# Nanobody design against a putative Lactobacillus acetyltransferase

The target is a putative acetyltransferase from Lactobacillus, and the binder is a nanobody (VHH). The site combines charged helices, strands and loops with exposed aromatic and aliphatic side chains.

Target sequence: MTELNCRLATEADLAALCQFYQDICAHQKDDQFGADWHWGIYPREKDIAEAIAQKRAVVGIKDGKIASAGILTVGNDPLYSKFAWPTPAEDNEIAVLHLYGVHPSFRRQGLSSVLLTFIRDQAKKLGCKSIRLDSMDGNVPARRLYEKNGWRFVSQETVYYDDIGDCKVDLLELAL

Starting nanobody: EVQLVESGGGLVQAGGSLRLSCVASGIDDDIINMAWYRQPPGNERDWVATIHGRRRVIADSVKGRFTVSRDNAKNTLYLQMNSLEPEDTATYYCWDFWRNIWGQGTLVTVSS

A model of the two together, with the target as the first chain:
Amino acid sequence: MTELNCRLATEADLAALCQFYQDICAHQKDDQFGADWHWGIYPREKDIAEAIAQKRAVVGIKDGKIASAGILTVGNDPLYSKFAWPTPAEDNEIAVLHLYGVHPSFRRQGLSSVLLTFIRDQAKKLGCKSIRLDSMDGNVPARRLYEKNGWRFVSQETVYYDDIGDCKVDLLELAL
Amino acid sequence: EVQLVESGGGLVQAGGSLRLSCVASGIDDDIINMAWYRQPPGNERDWVATIHGRRRVIADSVKGRFTVSRDNAKNTLYLQMNSLEPEDTATYYCWDFWRNIWGQGTLVTVSS
Repeated sequence: MTELNCRLATEADLAALCQFYQDICAHQKDDQFGADWHWGIYPREKDIAEAIAQKRAVVGIKDGKIASAGILTVGNDPLYSKFAWPTPAEDNEIAVLHLYGVHPSFRRQGLSSVLLTFIRDQAKKLGCKSIRLDSMDGNVPARRLYEKNGWRFVSQETVYYDDIGDCKVDLLELAL
Repeated sequence: EVQLVESGGGLVQAGGSLRLSCVASGIDDDIINMAWYRQPPGNERDWVATIHGRRRVIADSVKGRFTVSRDNAKNTLYLQMNSLEPEDTATYYCWDFWRNIWGQGTLVTVSS
């Protein structure tokens, strides 16, 4: 019924977007799966402010509130640089999706895919041939969401986390 | 303004060790979005190591020999390089990939 209003975030959105990520971080203990973000370490206010200033932050608005958000950058992520990716592309043709999430109060099927369509369109406008991301191994809802929206599994990699040690992450790519 | 300055490069014999530093000035927050790259003579820049939030990743070619770390009190990113080989010869750069700021590089030469 009510649709999500998708747009780039502006400086006026900074406080609300920071609260959005804080709410996600606070709710993670009640989630069976999640991104395991830690407010103040990753993400933090200065990172979000920079993303807004660089026109990289996208938001989906419902009922005057941020229901979903993510950060889209252009240029291959340094984490990804050693891997072979299915889509041949120059660095300026590769987008990376970071910090994609849906607010706990809006976690019903149907909203989580809507902002991804806007993100795909943004990446196309920026001249990109692919959108790359990773998710923690075992985060089935996230993997399912991305695969439903056309992302394909690329490989699994081991990544060291300061507080939990070696973890597996799945690399995924959407061809545009 | 944010600036990144690498140091600690130099000439070292194979099997030796160096520690590179990348000092971030103009910020007063933690280092969480930074990477090391290297550019061997006559070649393109290659990724070496990344700190991203709580995550650390090392390139397979240097795994077990190199370690990436940070000291947030000093706003410094480190690359500890052990068991150096001649193929590690390169200019080493740090990159704040969130702000898209590169350092000027520090040259490491490993002699056989």

Residues are numbered sequentially along each chain, not by an antibody scheme. At the start, the binder's CDR1 lies against target Tyr42, Arg44 and Asp47, CDR2 runs along target residues 159 to 163, and CDR3 reaches target Glu50, Ile71 and Pro78. All structures and binding effects described here are computed, and none is measured. Each step makes substitutions in the binder and is compared with the best design so far.

Step 1. Phe97Leu is predicted to be damaging. The binder's Phe97 rests against target Pro78, and with leucine there is no reliable model of the complex. Aromatic rings stack well on proline, so a smaller, branched side chain may be a poor replacement. The starting design stays.

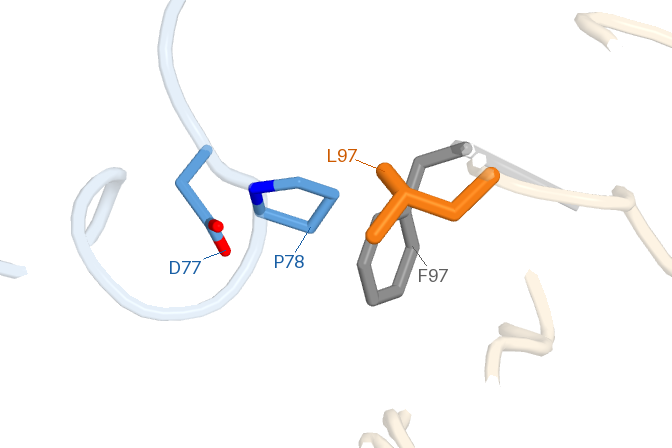
Phe97Leu beside target Asp77 and Pro78, with the old side chain in gray, the new one in orange and target residues in blue. Only one of the repeated predictions is pictured each time, with dashes for its possible hydrogen bonds; some don't hold up in repeat predictions, and the text doesn't count them.

Step 2. Ile32Tyr, Arg56Met, Val57Ser and Trp98Arg together underperform in silico and are dropped. No convincing binding arrangement emerges. The set removes the salt bridge from binder Arg56 to target Asp162, shrinks the valine that touches target Leu79 and Val159, and replaces the tryptophan lying against target Asp47, Glu50, Ile71 and His98. It also enlarges the side chain facing target Tyr42 and Arg44. Any of these could be responsible.

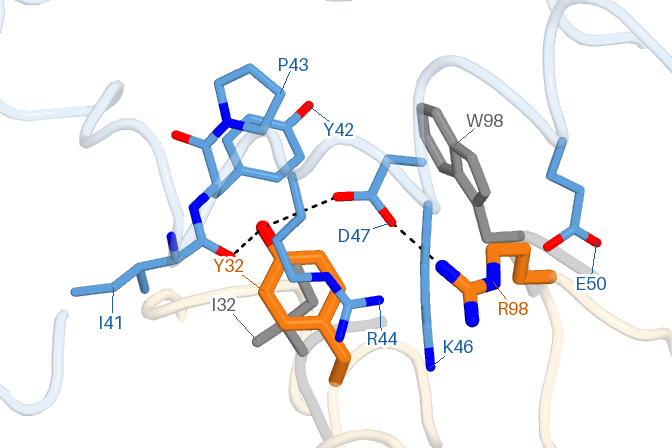
Trp98Arg and Ile32Tyr with target Tyr42, Arg44, Asp47 and Glu50.

Step 3. With His52Lys, predicted affinity increases greatly. The histidine touches and hydrogen-bonds to target Tyr42. Lysine still lies against that ring, but also contacts target Leu79, forms a salt bridge with target Asp77 and hydrogen-bonds to target His98. Its length and positive charge probably let it reach an acidic partner that histidine leaves unused. This variant becomes the best design so far.

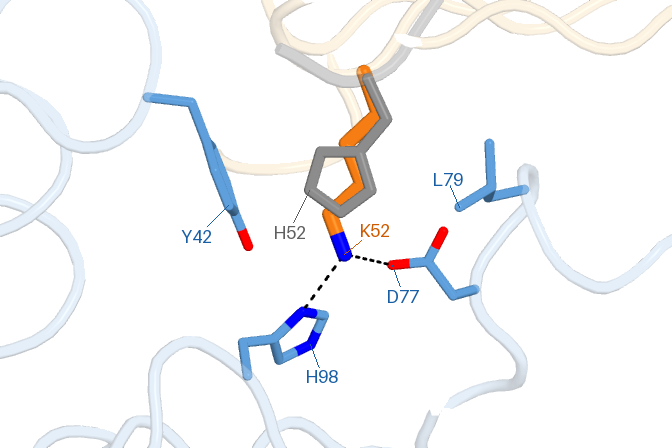
His52Lys among target Tyr42, Asp77, Leu79 and His98.

Step 4. Asp30Gly, Ile31Ser, Arg56Lys and Phe97Tyr are together far superior by the score. Where phenylalanine contacts only target Pro78, binder Tyr97 lies along target Thr73 and Gly75 to Pro78, hydrogen-bonding to Thr73 and the Gly75 backbone. Binder Gly30 retains the backbone hydrogen bond to target Arg44, Ser31 grazes the target, and Lys56 preserves the salt bridge to target Asp162. The added hydroxyl is a plausible source of the gain, though this step cannot separate the substitutions. All four are carried forward.

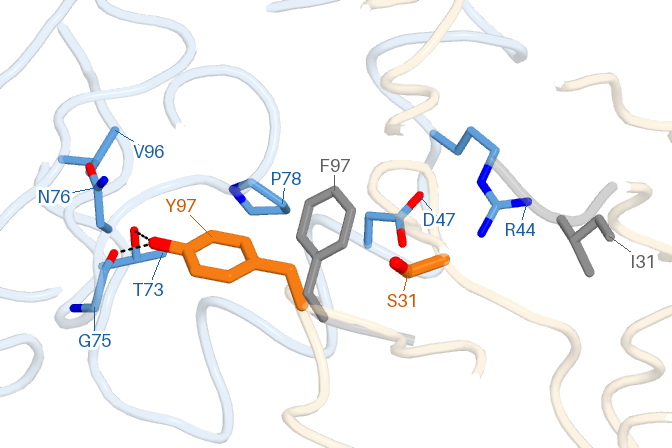
Phe97Tyr and Ile31Ser with target Arg44, Asp47, Thr73, Gly75 and Pro78.

Step 5. The combination of Asp29Phe, Ile32Gly, Asn33Leu and Met34Val is predicted to be deleterious. Binder position 29 loses its salt bridges to target Arg44 and Lys46, although the neighboring Asp28 picks them up. Gly32 gives up most of the isoleucine's packing, and Leu33 sits against target Asp77 without the asparagine's hydrogen bond. Position 34 has no lasting contact either way. The losses may add up, and the set is discarded.

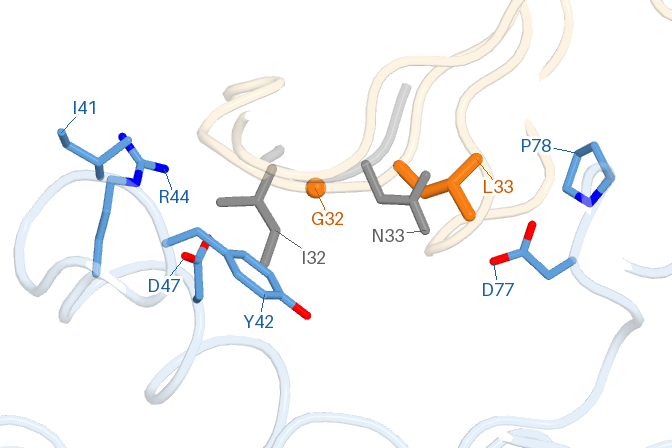
Ile32Gly and Asn33Leu near target Tyr42, Arg44, Asp47, Asp77 and Pro78.

Step 6. Gly30Asp, Gly53Tyr, Ile58Val and Tyr97Phe underperform by a wide margin in silico. Binder Phe97 falls back to touching target Pro78 alone, without the hydrogen bonds to Thr73 and Gly75. Binder Asp30 keeps the backbone bond to target Arg44, Tyr53 adds packing on target Ile41 and Tyr42, and Val58 makes a backbone hydrogen bond to target Lys82. The missing hydroxyl is a likely contributor, but it is not tested alone here. None of the four is kept.

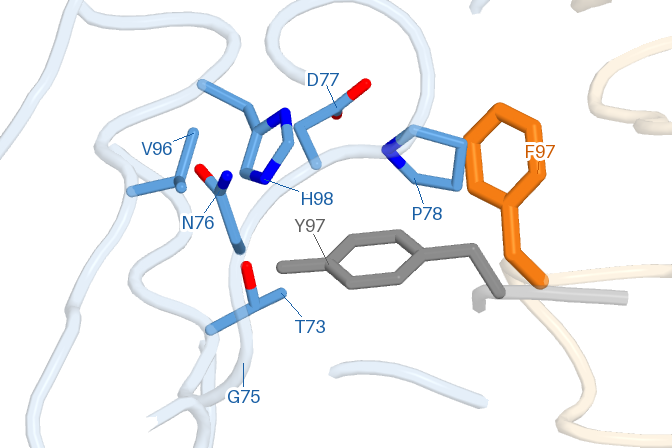
Tyr97Phe beside target Thr73, Gly75, Asn76, Asp77 and Pro78.

Step 7. Asp29Thr is inferior by the score. The binder's aspartate pairs with target Arg44 and Lys46, whereas the uncharged threonine finds no stable partner. This suggests that the basic patch rewards a negative charge at position 29, in keeping with the phenylalanine of step 5. Asp29 stays.

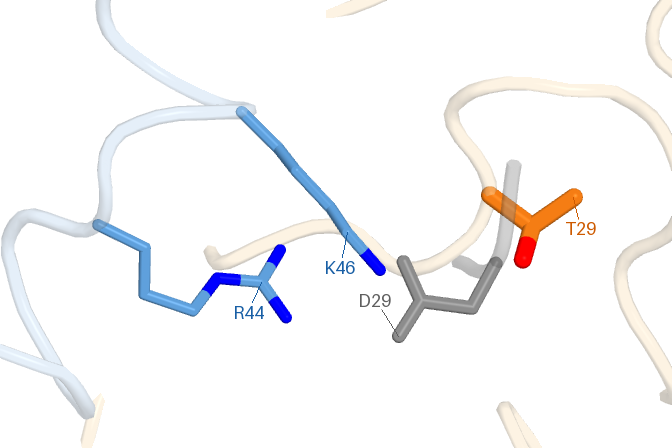
Asp29Thr next to target Arg44 and Lys46.

Step 8. Arg54Thr is predicted to be neutral. The binder's arginine forms salt bridges with target Asp36 and Asp163, bonds to the Asp36 backbone and lies against Tyr161. Threonine retains only the backbone-to-backbone hydrogen bond with target Asp162. The contacts alone would suggest a loss, so these charge pairs may contribute little, as is common when water competes for them. With no gain, Arg54 remains.

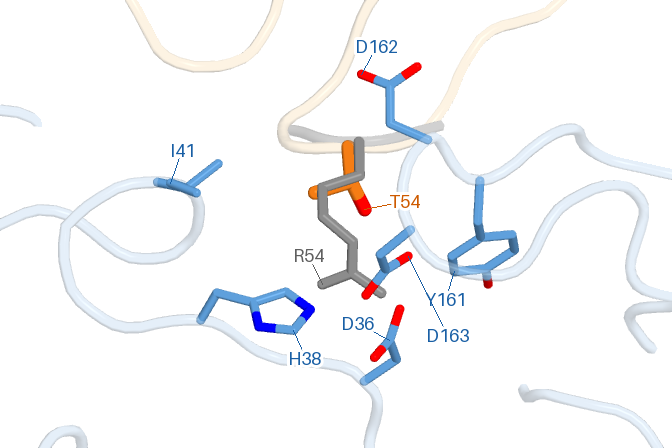
Arg54Thr with target Asp36, Tyr161, Asp162 and Asp163.

Step 9. Predicted affinity decreases sharply with Trp95Val. The binder's tryptophan packs against target Pro78, and valine makes no persistent contact. Binder Asn33 also loses its hold on target Asp77 and Pro78. The large ring probably both covers the proline and supports nearby binder residues, which would make it more important than its modest contact suggests. Trp95 is retained.

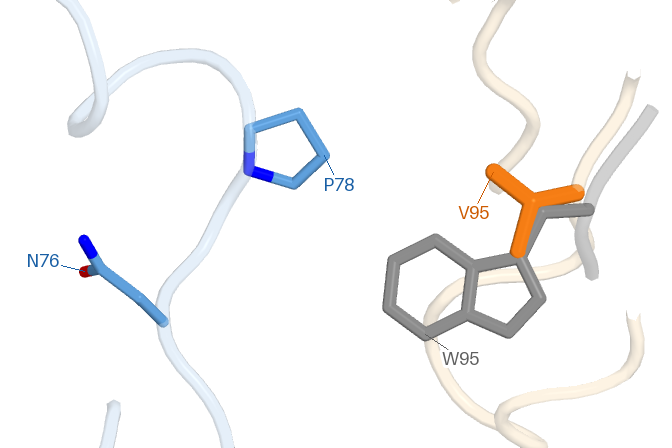
Trp95Val near target Asn76 and Pro78.

Step 10. Ile32Gln, Asn33Ser, Arg54Lys and Tyr97Asp are predicted to be highly damaging as a group. Binder Asp97 gives up the tyrosine's packing and hydrogen bonds and puts a negative charge near target Asp77. Binder Ser33 no longer holds target Asp77 or Pro78, and Gln32 trades target Tyr42 and Asp47 for Ile41. Binder Lys54 keeps a salt bridge to target Asp163. Given step 8, position 54 seems a less likely cause than the disruption around the target's proline. The set is rejected.

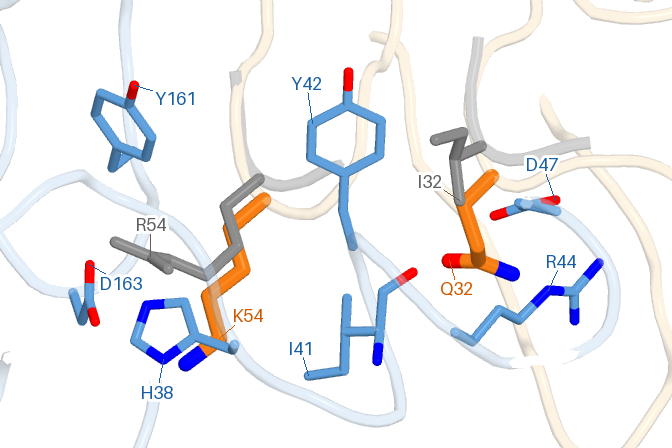
Arg54Lys and Ile32Gln with target Ile41, Tyr42, Arg44, Tyr161 and Asp163.

Step 11. Ile32Gly on its own underperforms in silico. The binder's isoleucine fits against target Tyr42, Arg44 and Asp47, while glycine only brushes this surface. Removing the side chain presumably leaves a gap and loosens CDR1, which may also explain part of step 5. Ile32 stays.

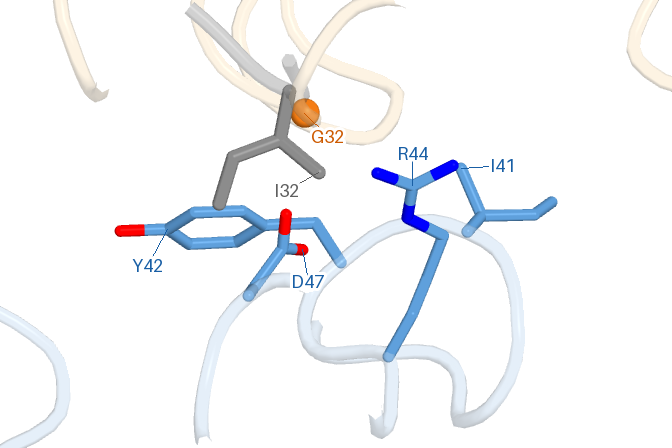
Ile32Gly facing target Ile41, Tyr42, Arg44 and Asp47.

Step 12. Ser31Thr, Ile32Phe, Arg55Asn and Tyr97Thr are together far inferior by the score. The complex cannot be modelled with confidence, so the new contacts are unknown. Binder Arg55 normally bridges to target Asp134 and lies on target Leu79, Val159 and Tyr161, a role that the short, neutral asparagine is unlikely to fill. Threonine at position 97 offers a hydroxyl but lacks tyrosine's ring and reach. The blame cannot be divided, and the best design so far is unchanged.

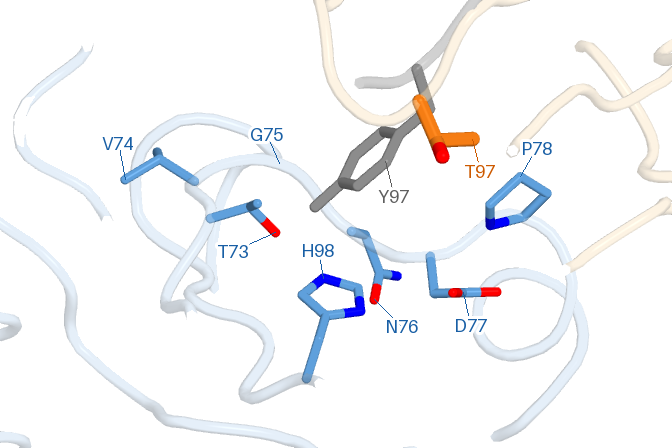
Tyr97Thr with target Thr73, Gly75, Asn76, Asp77 and Pro78.

Step 13. Tyr97His is predicted to be strongly deleterious. Like phenylalanine, the binder's histidine contacts only target Pro78, and the hydrogen bonds to target Thr73 and Gly75 disappear. This single substitution shows that tyrosine matters here in the model. Together with the other variants at position 97, it suggests a need for a ring that carries a hydroxyl far enough to reach those partners. Tyr97 is kept.

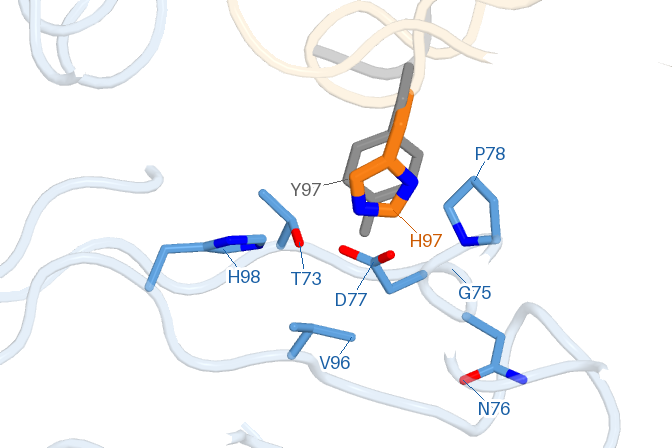
Tyr97His beside target Thr73, Gly75, Asp77 and Pro78.

Step 14. With Ala35Leu, Lys52His, Arg55Val and Trp98Ser, predicted affinity decreases steeply. No dependable placement of the binder is found. The set reverses step 3, removes the charge paired with target Asp134, enlarges a residue next to target Pro78, and takes away the indole lying on target Glu50 and Ile71. Both variants lacking binder Trp98 fail to settle on the target, but each carries other substitutions. This set is dropped too.

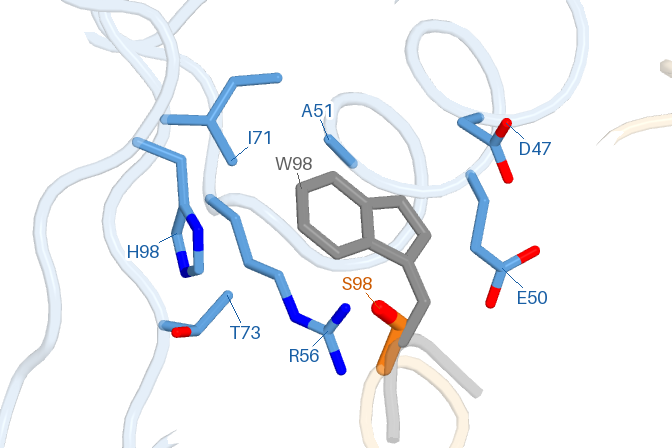
Trp98Ser, with the variant laid onto the earlier design's pose, near target Asp47, Glu50, Ile71 and His98.

Step 15. Ile32Phe, Thr50Met, Val57Tyr and Ile58Tyr jointly underperform in silico. The new binder tyrosines extend the packing along target Glu157 to Tyr160. However, binder Met50 loses the threonine's hydrogen bond to the target Pro78 backbone, Phe32 leaves target Tyr42 and Asp47, and Asn33 no longer bonds to target Asp77. The added bulk apparently does not make up for these specific contacts, and the substitutions are not adopted.

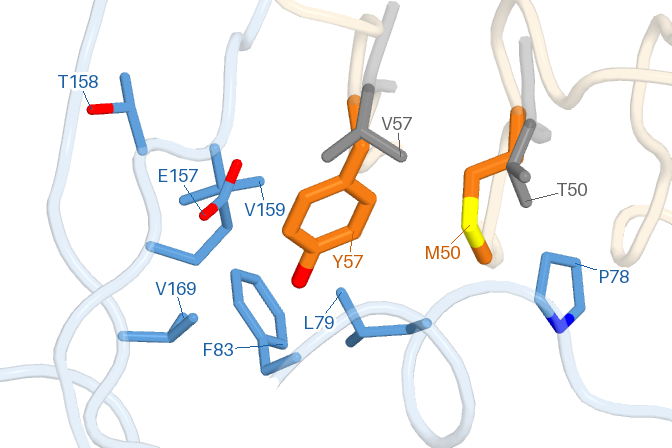
Val57Tyr and Thr50Met with target Pro78, Leu79, Glu157, Thr158 and Val159.

Step 16. Gly30Asn is predicted to be tolerated, with essentially no change. Binder position 30 hydrogen-bonds to target Arg44 through its backbone whether it is glycine, asparagine or aspartate, so the side chain probably matters little. Gly30 remains.

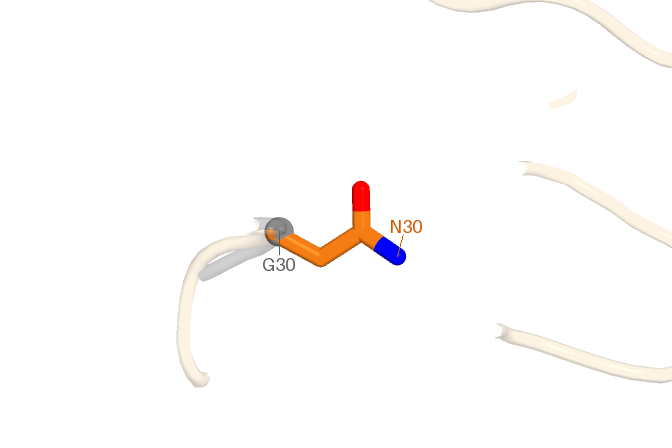
Gly30Asn, with no target residue close enough to be drawn.

The best design overall comes from step 4 and carries Asp30Gly, Ile31Ser, His52Lys, Arg56Lys and Phe97Tyr. It is predicted to bind far better than the starting nanobody, and its interface is modelled with confidence.

Final nanobody: EVQLVESGGGLVQAGGSLRLSCVASGIDDGSINMAWYRQPPGNERDWVATIKGRRKVIADSVKGRFTVSRDNAKNTLYLQMNSLEPEDTATYYCWDYWRNIWGQGTLVTVSS

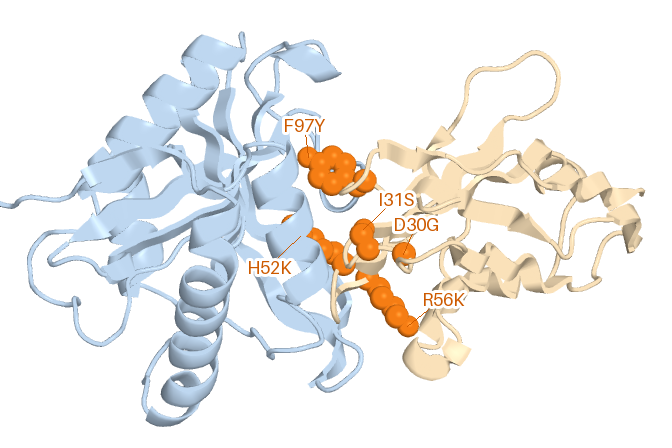
The final complex, with the target in pale blue, the binder in pale orange and the side chains that differ from the start as orange spheres.

The predictions favor a binder that closely fits the target stretch from Thr73 to Leu79. Single substitutions support a lysine at binder position 52 to pair with target Asp77, a tryptophan at 95 against target Pro78, and a tyrosine at 97 to bond with target Thr73 and Gly75. In CDR1, they favor an acidic residue at 29 for target Arg44 and Lys46, and isoleucine's hydrophobic bulk at 32 against target Tyr42.

Binder Asn33, Thr50, Arg55 and Trp98 also make specific modelled contacts and look worth keeping, although they are only changed in combinations. Binder positions 30 and 54 appear more permissive. The predictions argue against shrinking positions 32 or 95, neutralizing position 29, replacing Lys52 or Tyr97, and adding bulk at the expense of the hydrogen bonds around target Asp77 and Pro78.